The target is a PUM-HD domain-containing protein from Aegilops tauschii subsp. strangulata.

Target sequence: KRKPNYNLEKELAVLWEKMRCRDVNKENRSKLVTEALRKMDGKYFEIAGSHVTARVLQTCVKWCSQPERDAVFVALQPHLLHLSRKKYAVFLVKKLIKLATKKQLALFISSLHGHVASLLRHTIGAAG

Starting nanobody, numbered sequentially along the chain: QVQLVESGGGLVQVGGSLRLSCVVSGSDMSENDLGWYRQAPGKRREMVADIDDDYDPYYAGSVKGRFTISRDNAKKTSYLQMNNVKPEDTGVYYCRLDGDPEYWGQGTQVTVSS

Folding the sequences together gives this model.
């Protein structure tokens, strides 16, 4: 059976491929990112566990404006621990931590009950 | 200067296996997503697989379960293991390093024969 957000996920996959095309310039990429975030507005938690949506969101928060990134952080902050334990959403949580402001990081530390260091271990790349 | 060089293409029988390699020079790719794309004659270039800087792989539906992308940051290399290949897998395979700007290799031909 089709998932509740099947059509939205298909639309997001199309946008994700467009923003990653060889010929897209910075300005058009930003418009695609904004459109993708707009389509997800109000639904971030519902869809963040899907593999395609988690990858689309990671790409979007990397390339979006700071106000757009802040909106995603606000929407997902109450759910970070739950998402950090999901097969695909954990990678979105890691990306959000890497991109967090100092204030946002403090909130994430509280929300994740001190597990931030373990989530960051592989992304900081410290040599043994 | 960043360069990406693919290798490992060639002729492979339907149901067979092939391993592609992409060597990156001139960049520390440890913070970049790495991808494999393909282009068949008369078709647009399409994503096959992608692996992010946290080693999370993502696959196009047409190759999921058959292909495996991996990376070795110490060797600055990305790999695409192609198993159980089908005729529709024929095309030129390109390695991509994401970023601003992104970089592409020149491609390696894969031809699947019956």
């Amino acid at each position: 059976k089709r998932k509740p957000n099947y059509n939205l996920e298909k639309e997001l996959a199309v946008l994700w491929e467009k923003m990653r095309c060889r010929d897209v310039n910075k300005e058009n990429r930003s418009k695609l990112v904004t459109e993708a975030l707009r389509k997800m507005d109000g639904k971030y938690f519902e869809i963040a566990g899907s593999h395609v949506t988690a990858r689309v969101l990671q790409t979007c928060v990397k390339w979006c404006s700071q106000p757009e990134r802040d909106a995603v952080f606000v929407a997902l902050q109450p759910h970070l621990l739950h998402l950090s334990r999901k097969k695909y959403a954990v990678f979105l949580v890691k990306k959000l931590i890497k991109l967090a402001t100092k204030k946002q990081l403090a909130l994430f530390i509280s929300s994740l009950h001190g597990h931030v260091a373990s989530l960051l271990r592989h992304t900081i790349g410290a040599a043994g | 200067q960043v360069q990406l060089v693919e290798s490992g293409g060639g002729l492979v029988q339907v149901g067979g296996s092939l391993r592609l390699s992409c060597v990156v020079s001139g960049s520390d790719m440890s913070e970049n997503d790495l991808g494999w794309y393909r282009q068949a004659p008369g078709k647009r270039r399409e994503m096959v697989a992608d692996i992010d800087d946290d080693y999370d792989p993502y696959y196009a539906g047409s190759v999921k379960g058959r292909f495996t992308i991996s990376r070795d940051n110490a060797k600055k290399t990305s790999y695409l293991q192609m198993n159980n290949v089908k005729p529709e897998d024929t095309g030129v395979y390109y390695c991509r390093l994401d970023g601003d700007p992104e970089y592409w290799g020149q491609g390696t031909q894969v031809t699947v024969s019956s």

Every structure here, and every gain, loss or lack of change, is a computed estimate rather than a measurement.

The first design made the substitutions D54E/Y58W in the binder's CDR2. Asp54 had packed against target Phe91 and formed a salt bridge with Lys98, while Tyr58 lay against target Trp16, His51, Val52 and Arg55. The pair was predicted to be neutral and was not kept. Trp58 met the same four residues, and Glu54 held Phe91 but lost the salt bridge. The larger ring apparently fitted without finding new partners.

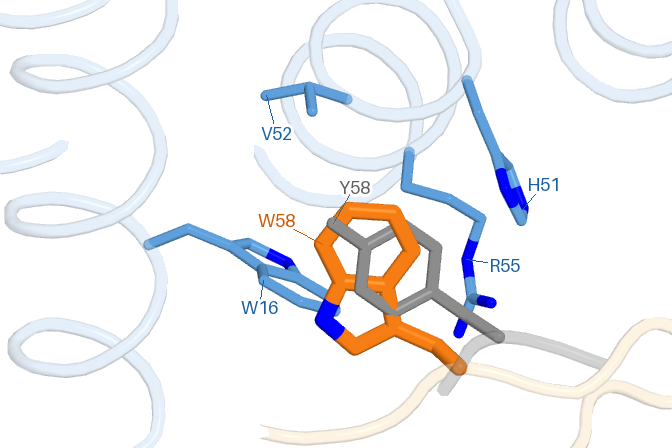
Y58W beside target Trp16, His51, Val52 and Arg55, with the old side chain gray, the new one orange and the target's residues blue. Only one of the repeated predictions is pictured each time, with dashes for its possible hydrogen bonds; the text follows the consensus of the predictions, so the two can differ.

D33F/D50E/R96L/E102D touched all three CDRs of the starting binder. Asp33 had formed salt bridges with target Arg55 and Lys62, Asp50 with Arg20 and Arg55, and Glu102 with Arg29; the binder's Arg96 sat near the like-charged target Arg20. The set was predicted to be deleterious, and the binder could no longer be placed reliably. Disturbing three salt-bridging acids at once may have been responsible.

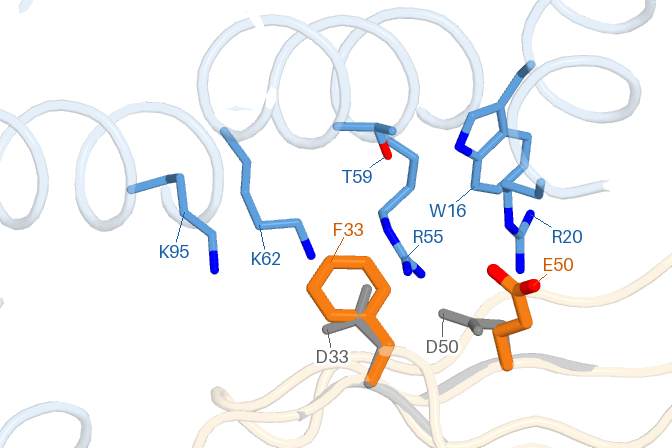
D50E and D33F overlaid on the earlier pose, near target Arg20, Arg55 and Lys62.

D33E/R96Y lengthened the CDR1 acid that paired with target Arg55 and Lys62, and replaced the CDR3 arginine near target Arg20. The predicted effect was neutral, so the starting design stayed. Glu33 paired with Arg20 and Arg55, and Tyr96 packed on Arg20. Position 33 seemed able to exchange partners while it remained acidic, but removing the like-charge pair brought no net gain.

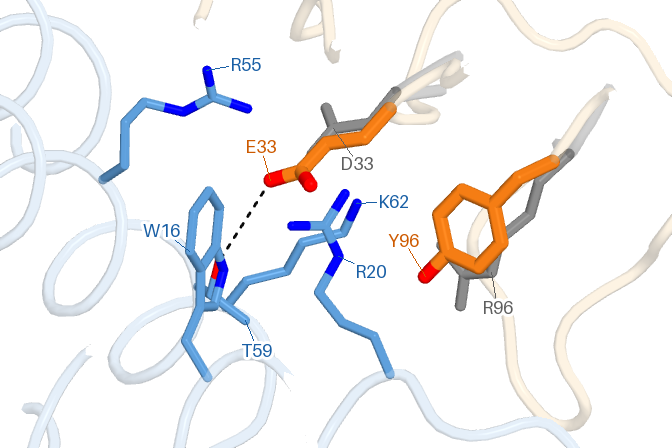
D33E and R96Y with target Arg20, Arg55 and Lys62.

D54L replaced only the CDR2 aspartate that touched target Phe91 and paired with Lys98. It was predicted to be beneficial and became the best design so far. Leu54 packed on both Phe91 and Lys94, probably because an aromatic ring and a lysine's hydrocarbon stem suit a nonpolar neighbour. The binder's Glu31 took over the salt bridge to target Lys98 and its Asp52 gained one to Arg55, although Asp33 lost Lys62.

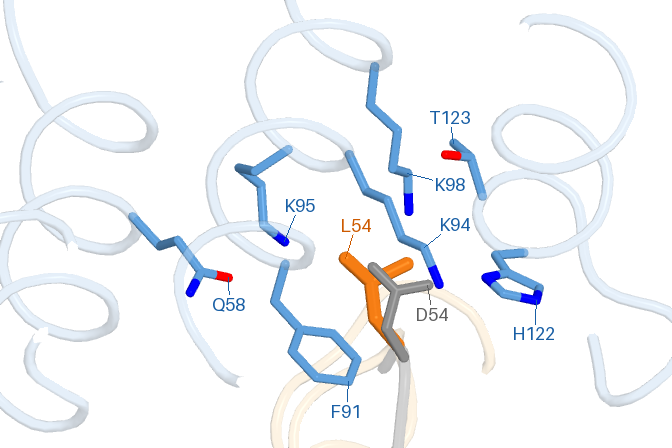
D54L among target Phe91, Lys94, Lys95 and Lys98.

On that background, D52N/D98F removed two charges. Asp52 in CDR2 had packed and paired with target Arg55, and Asp98 in CDR3 had paired with target Lys62. This design was predicted to be strongly beneficial and was carried forward. Asn52 stayed against Arg55 and hydrogen-bonded to target Gln58, while Phe98 packed on Arg20, plausibly because an aromatic face suits arginine's flat, charged end. The binder's Asp56 now paired with Arg55, its Glu31 made a backbone hydrogen bond with Lys62, and its Arg96 no longer sat close to Arg20. The two substitutions' shares could not be separated.

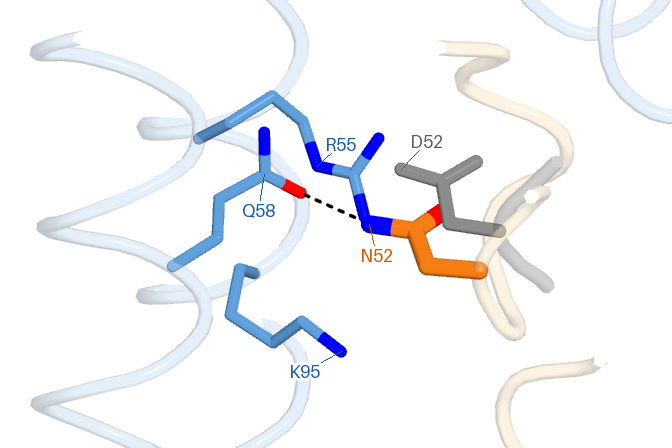
D52N with target Arg55, Gln58 and Lys95.

D50P/Y55H altered two CDR2 residues: Asp50, which bridged target Arg20 and Arg55, and Tyr55, which only grazed target Phe91, Ala126 and Gly128. The prediction was strongly deleterious, with no dependable binding arrangement. Proline removes the charge and constrains the backbone, making it the likelier cause, though it was not tested alone.

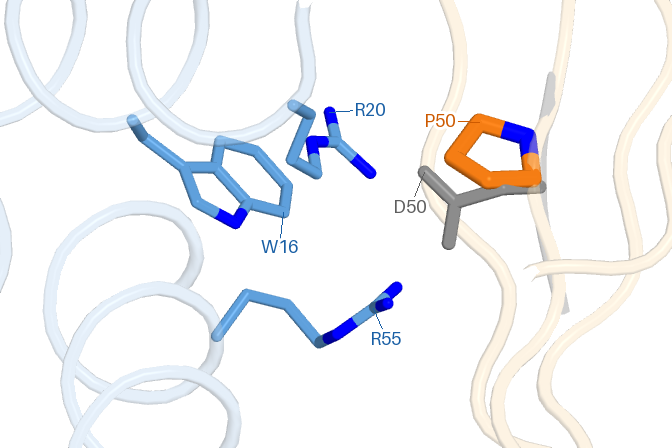
D50P overlaid on the earlier pose, near target Trp16, Arg20 and Arg55.

D50E/D56S lengthened the same bridging acid and replaced the binder's Asp56. That residue had engaged target Arg55 through packing, a salt bridge and a backbone hydrogen bond, and also contacted Phe91 and Gln58. Together they were predicted to be strongly deleterious, leaving the complex uncertain. Glutamate may have put the charge in the wrong place, or serine may have been too small to sustain the packing.

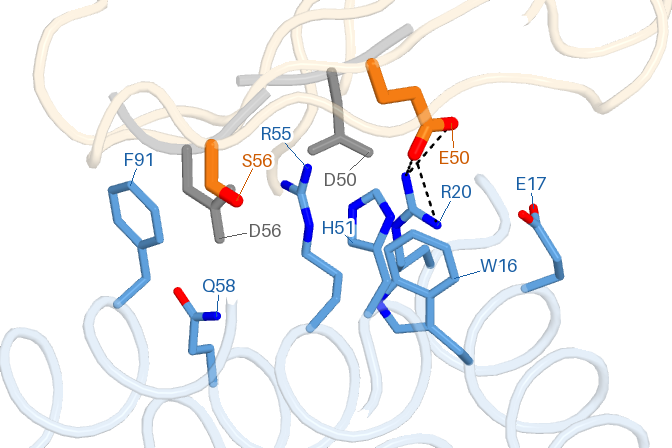
D56S and D50E with target Arg20, Arg55, Gln58 and Phe91.

D50T/N52R/Y55F/Y58H rebuilt much of CDR2. It replaced the bridging Asp50, the Asn52 that met target Arg55 and Gln58, the peripheral Tyr55, and the Tyr58 that covered the target's Trp16 patch. A strongly deleterious effect was predicted, and no reliable pose emerged. Removing an acid and adding an arginine beside target Arg55 could have turned attraction into repulsion.

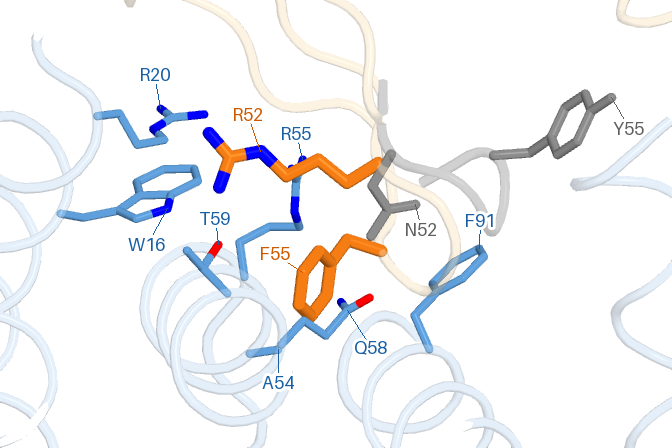
Y55F and N52R overlaid on the earlier pose, near target Arg55, Gln58 and Phe91.

Y55F/D100S removed the hydroxyl from the binder's lightly contacting Tyr55 and the charge from CDR3 Asp100, which rested on target Lys26. These were predicted to be neutral and were not retained. Phe55 just brushed target Phe91, and Ser100 brushed Lys26 and Arg29. Neither the hydroxyl nor the charge appeared to contribute much.

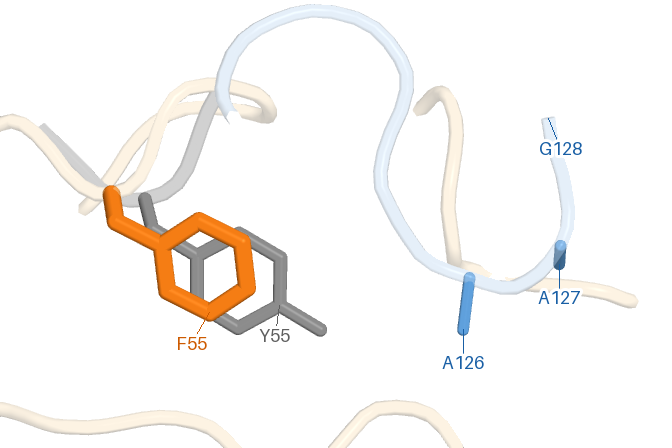
Y55F near target Ala126, Ala127 and Gly128.

N52M changed the binder's asparagine that packed on target Arg55 and hydrogen-bonded to Gln58. On its own, it was predicted to be strongly deleterious. Met52 touched both residues but lost the hydrogen bond, and the binder's Tyr58 came away from target Trp16. The site seemed to need a compact polar group, with a longer chain disturbing nearby packing.

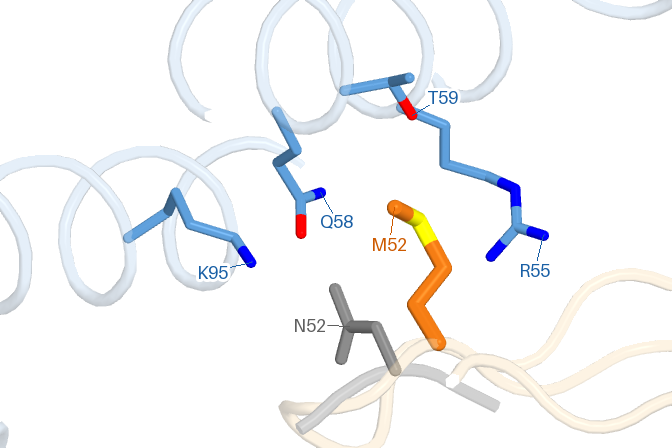
N52M with target Arg55, Gln58 and Thr59.

In P57L/D100G, CDR2 Pro57 had made a backbone hydrogen bond with target His51, and CDR3 Asp100 had rested on target Lys26. The combination was predicted to be strongly deleterious, and the binder's placement became unreliable. Serine had been tolerated at 100, so charge loss was an unlikely explanation. Removing proline and introducing glycine may each have loosened a loop.

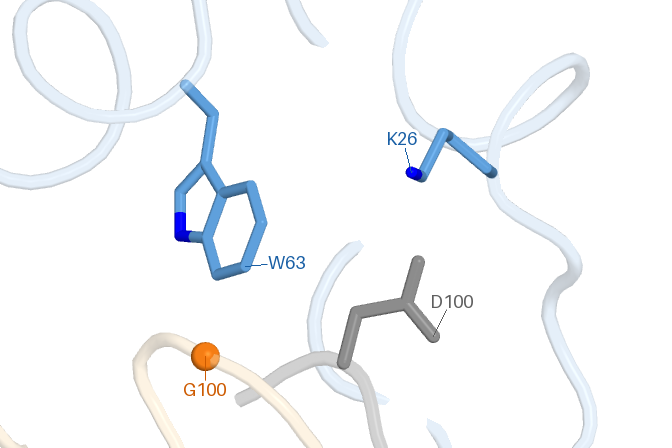
D100G overlaid on the earlier pose, near target Lys26 and Trp63.

D56M/E102S replaced the binder's Asp56, which contacted target Arg55, Gln58 and Phe91, and its Glu102, by then packed on target Arg22. Predicted to be beneficial, this became the best design so far. Met56 gave up the salt bridge and the bond to Gln58, but kept the backbone hydrogen bond and packed on Arg55, Tyr88 and Phe91. Ser102 had no stable contact, and the binder's Asp100 paired with target Arg29. Methionine's reach toward two aromatic rings plausibly helped, although it was not isolated.

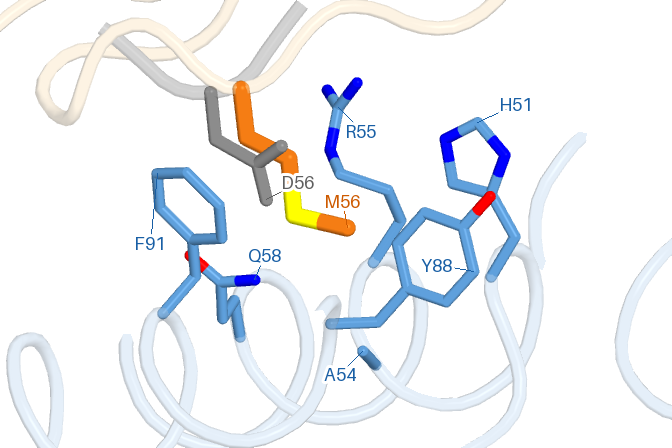
D56M among target Arg55, Tyr88 and Phe91.

N32G/D33V/P57V/Y58P spanned CDR1 and CDR2. Asn32 and Asp33 then only skimmed target Lys62, with Asp33 also near Arg55; Pro57 bonded to target His51, and Tyr58 covered the Trp16 patch. The outcome was predicted to be strongly deleterious, without a trustworthy model of the complex. Shifting the proline by one position could have reshaped CDR2 while also removing the aromatic packing.

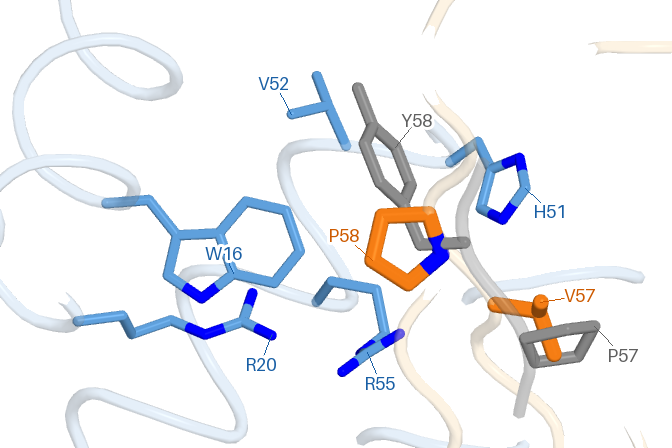
Y58P and P57V overlaid on the earlier pose, near target Trp16, His51 and Val52.

E31D/N32D/Y55G/Y58L involved the same two loops. Glu31 had bonded to target Lys62 and paired with Lys98, Asn32 skimmed Lys62, Tyr55 had no steady partner, and Tyr58 lay on target Trp16, His51, Val52 and Arg55. The set was predicted to be beneficial and was carried forward. Asp31 kept its predecessor's contacts, Asp32 added a salt bridge to Lys62, Gly55 grazed Phe91, and Leu58 retained Trp16, His51 and Val52. The binder's Asp33 and Arg96 gained salt bridges to target Arg20 and Glu17, respectively, while Pro57 lost its bond to His51. Better charge matching may have contributed, but no single substitution could be credited.

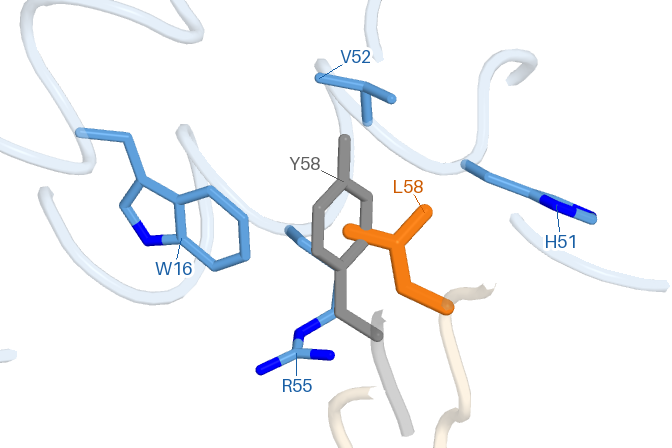
Y58L with target Trp16, His51, Val52 and Arg55.

L58H put an imidazole in place of the binder's leucine on target Trp16, His51 and Val52. It was predicted to be deleterious. His58 exchanged Val52 for Arg55, and although Pro57 regained its hydrogen bond, the binder lost the salt bridges from Asp32 to Lys62 and from Asp33 and Asp50 to Arg55. A more polar ring probably suited this patch less well and unsettled the neighbouring charge pairs.

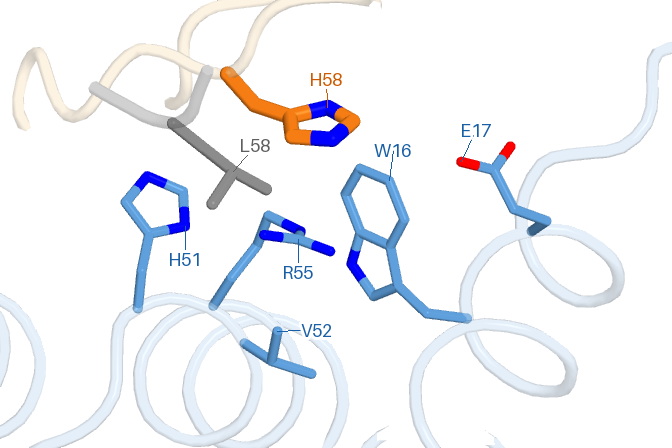
L58H with target Trp16, His51, Val52 and Arg55.

D33N/D53E/L54V/L58Y changed four contacting residues of the binder. Asp33 had paired with target Arg20 and Arg55, and Asp53 with Lys95 and Lys98; Leu54 packed on target Phe91, Lys94 and Lys95, and Leu58 on the Trp16 patch. The design was predicted to be strongly deleterious. Asn33 made only glancing contacts, Glu53 paired with Lys62 and Lys95, Val54 reached only Lys94, and Tyr58 only Trp16. Tyrosine had served at 58 earlier, so the lost charge at 33 and reduced packing at 54 were more plausible causes.

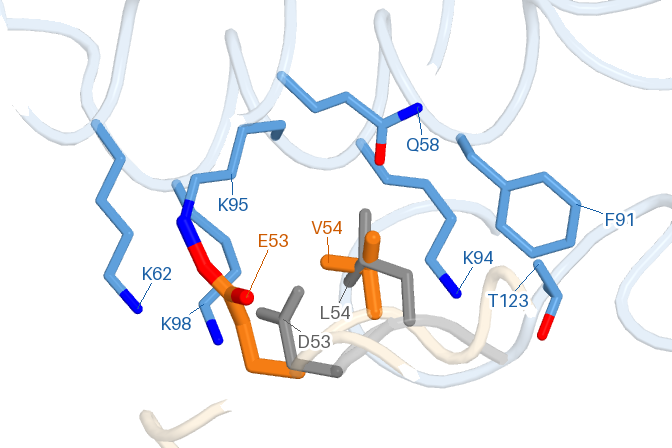
L54V and D53E with target Lys62, Phe91, Lys94 and Lys95.

N52S/L54E replaced the CDR2 asparagine bonded to target Gln58 and the leucine on target Phe91, Lys94 and Lys95. The predicted effect was deleterious. Ser52 still touched Arg55 but lost the hydrogen bond, and Glu54 paired with Lys95 while leaving Phe91 and Lys94. The binder's Arg96 also lost target Glu17. One new salt bridge apparently did not repay these losses.

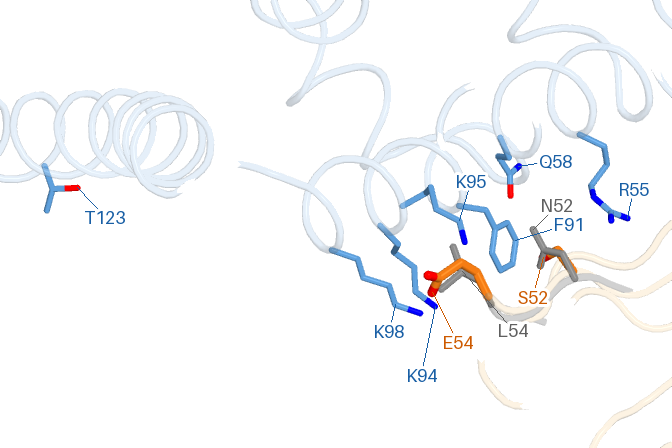
L54E and N52S with target Arg55, Gln58, Phe91 and Lys95.

N52Y placed a large aromatic side chain where the binder's Asn52 met target Arg55 and Gln58. This substitution was predicted to be strongly deleterious. Tyr52 made many contacts, including hydrogen bonds to target Trp16, Thr59 and the Arg55 backbone. However, the binder's Asp33 lost Arg55, Leu58 lost His51, and Arg96 lost Glu17. As with methionine, extra bulk seemed to disrupt the surrounding interface.

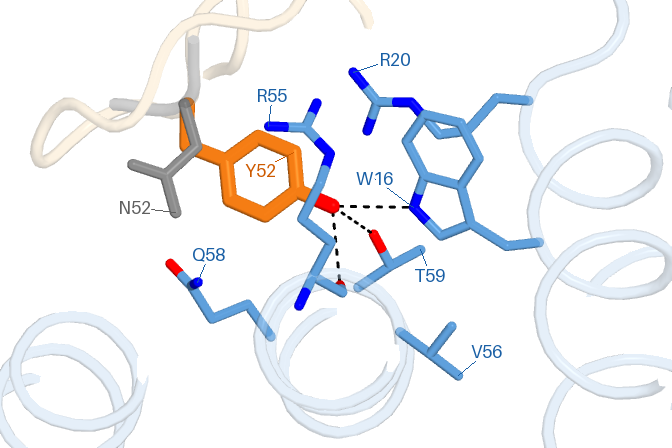
N52Y with target Trp16, Arg55, Gln58 and Thr59.

The best design overall carried E31D/N32D/D52N/D54L/Y55G/D56M/Y58L/D98F/E102S. It was predicted to be a large improvement on the start, and its interface was modelled with confidence.

Final sequence: QVQLVESGGGLVQVGGSLRLSCVVSGSDMSDDDLGWYRQAPGKRREMVADINDLGMPLYAGSVKGRFTISRDNAKKTSYLQMNNVKPEDTGVYYCRLFGDPSYWGQGTQVTVSS

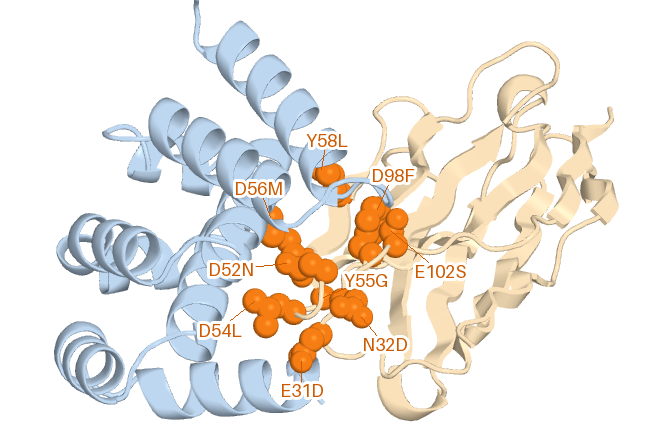
The whole final complex, with the target pale blue, the binder pale orange and side chains that differ from the start as orange spheres.

For this largely basic surface, the predictions favor well-placed acids combined with nonpolar packing. Binder Asp33 and Asp50 pair with target Arg20 and Arg55, while Asp31, Asp32 and Asp53 serve Lys62, Lys95 and Lys98. Position 52 favors a compact asparagine that bonds to target Gln58. Leu54 and Met56 suit the region around target Phe91, and Leu58 suits Trp16, His51 and Val52, where larger aromatics were also tolerated. In CDR3, Phe98 covers target Arg20, Arg96 pairs with Glu17, and Ser102 and Tyr103 meet Arg22; the side chains at 55 and 100 appear less critical.

The predictions argue against bulk at 52, histidine at 58 and an acid in place of Leu54. They also discourage replacing Asp50 or Pro57, or removing the charge at 33, although those changes were only tried alongside others.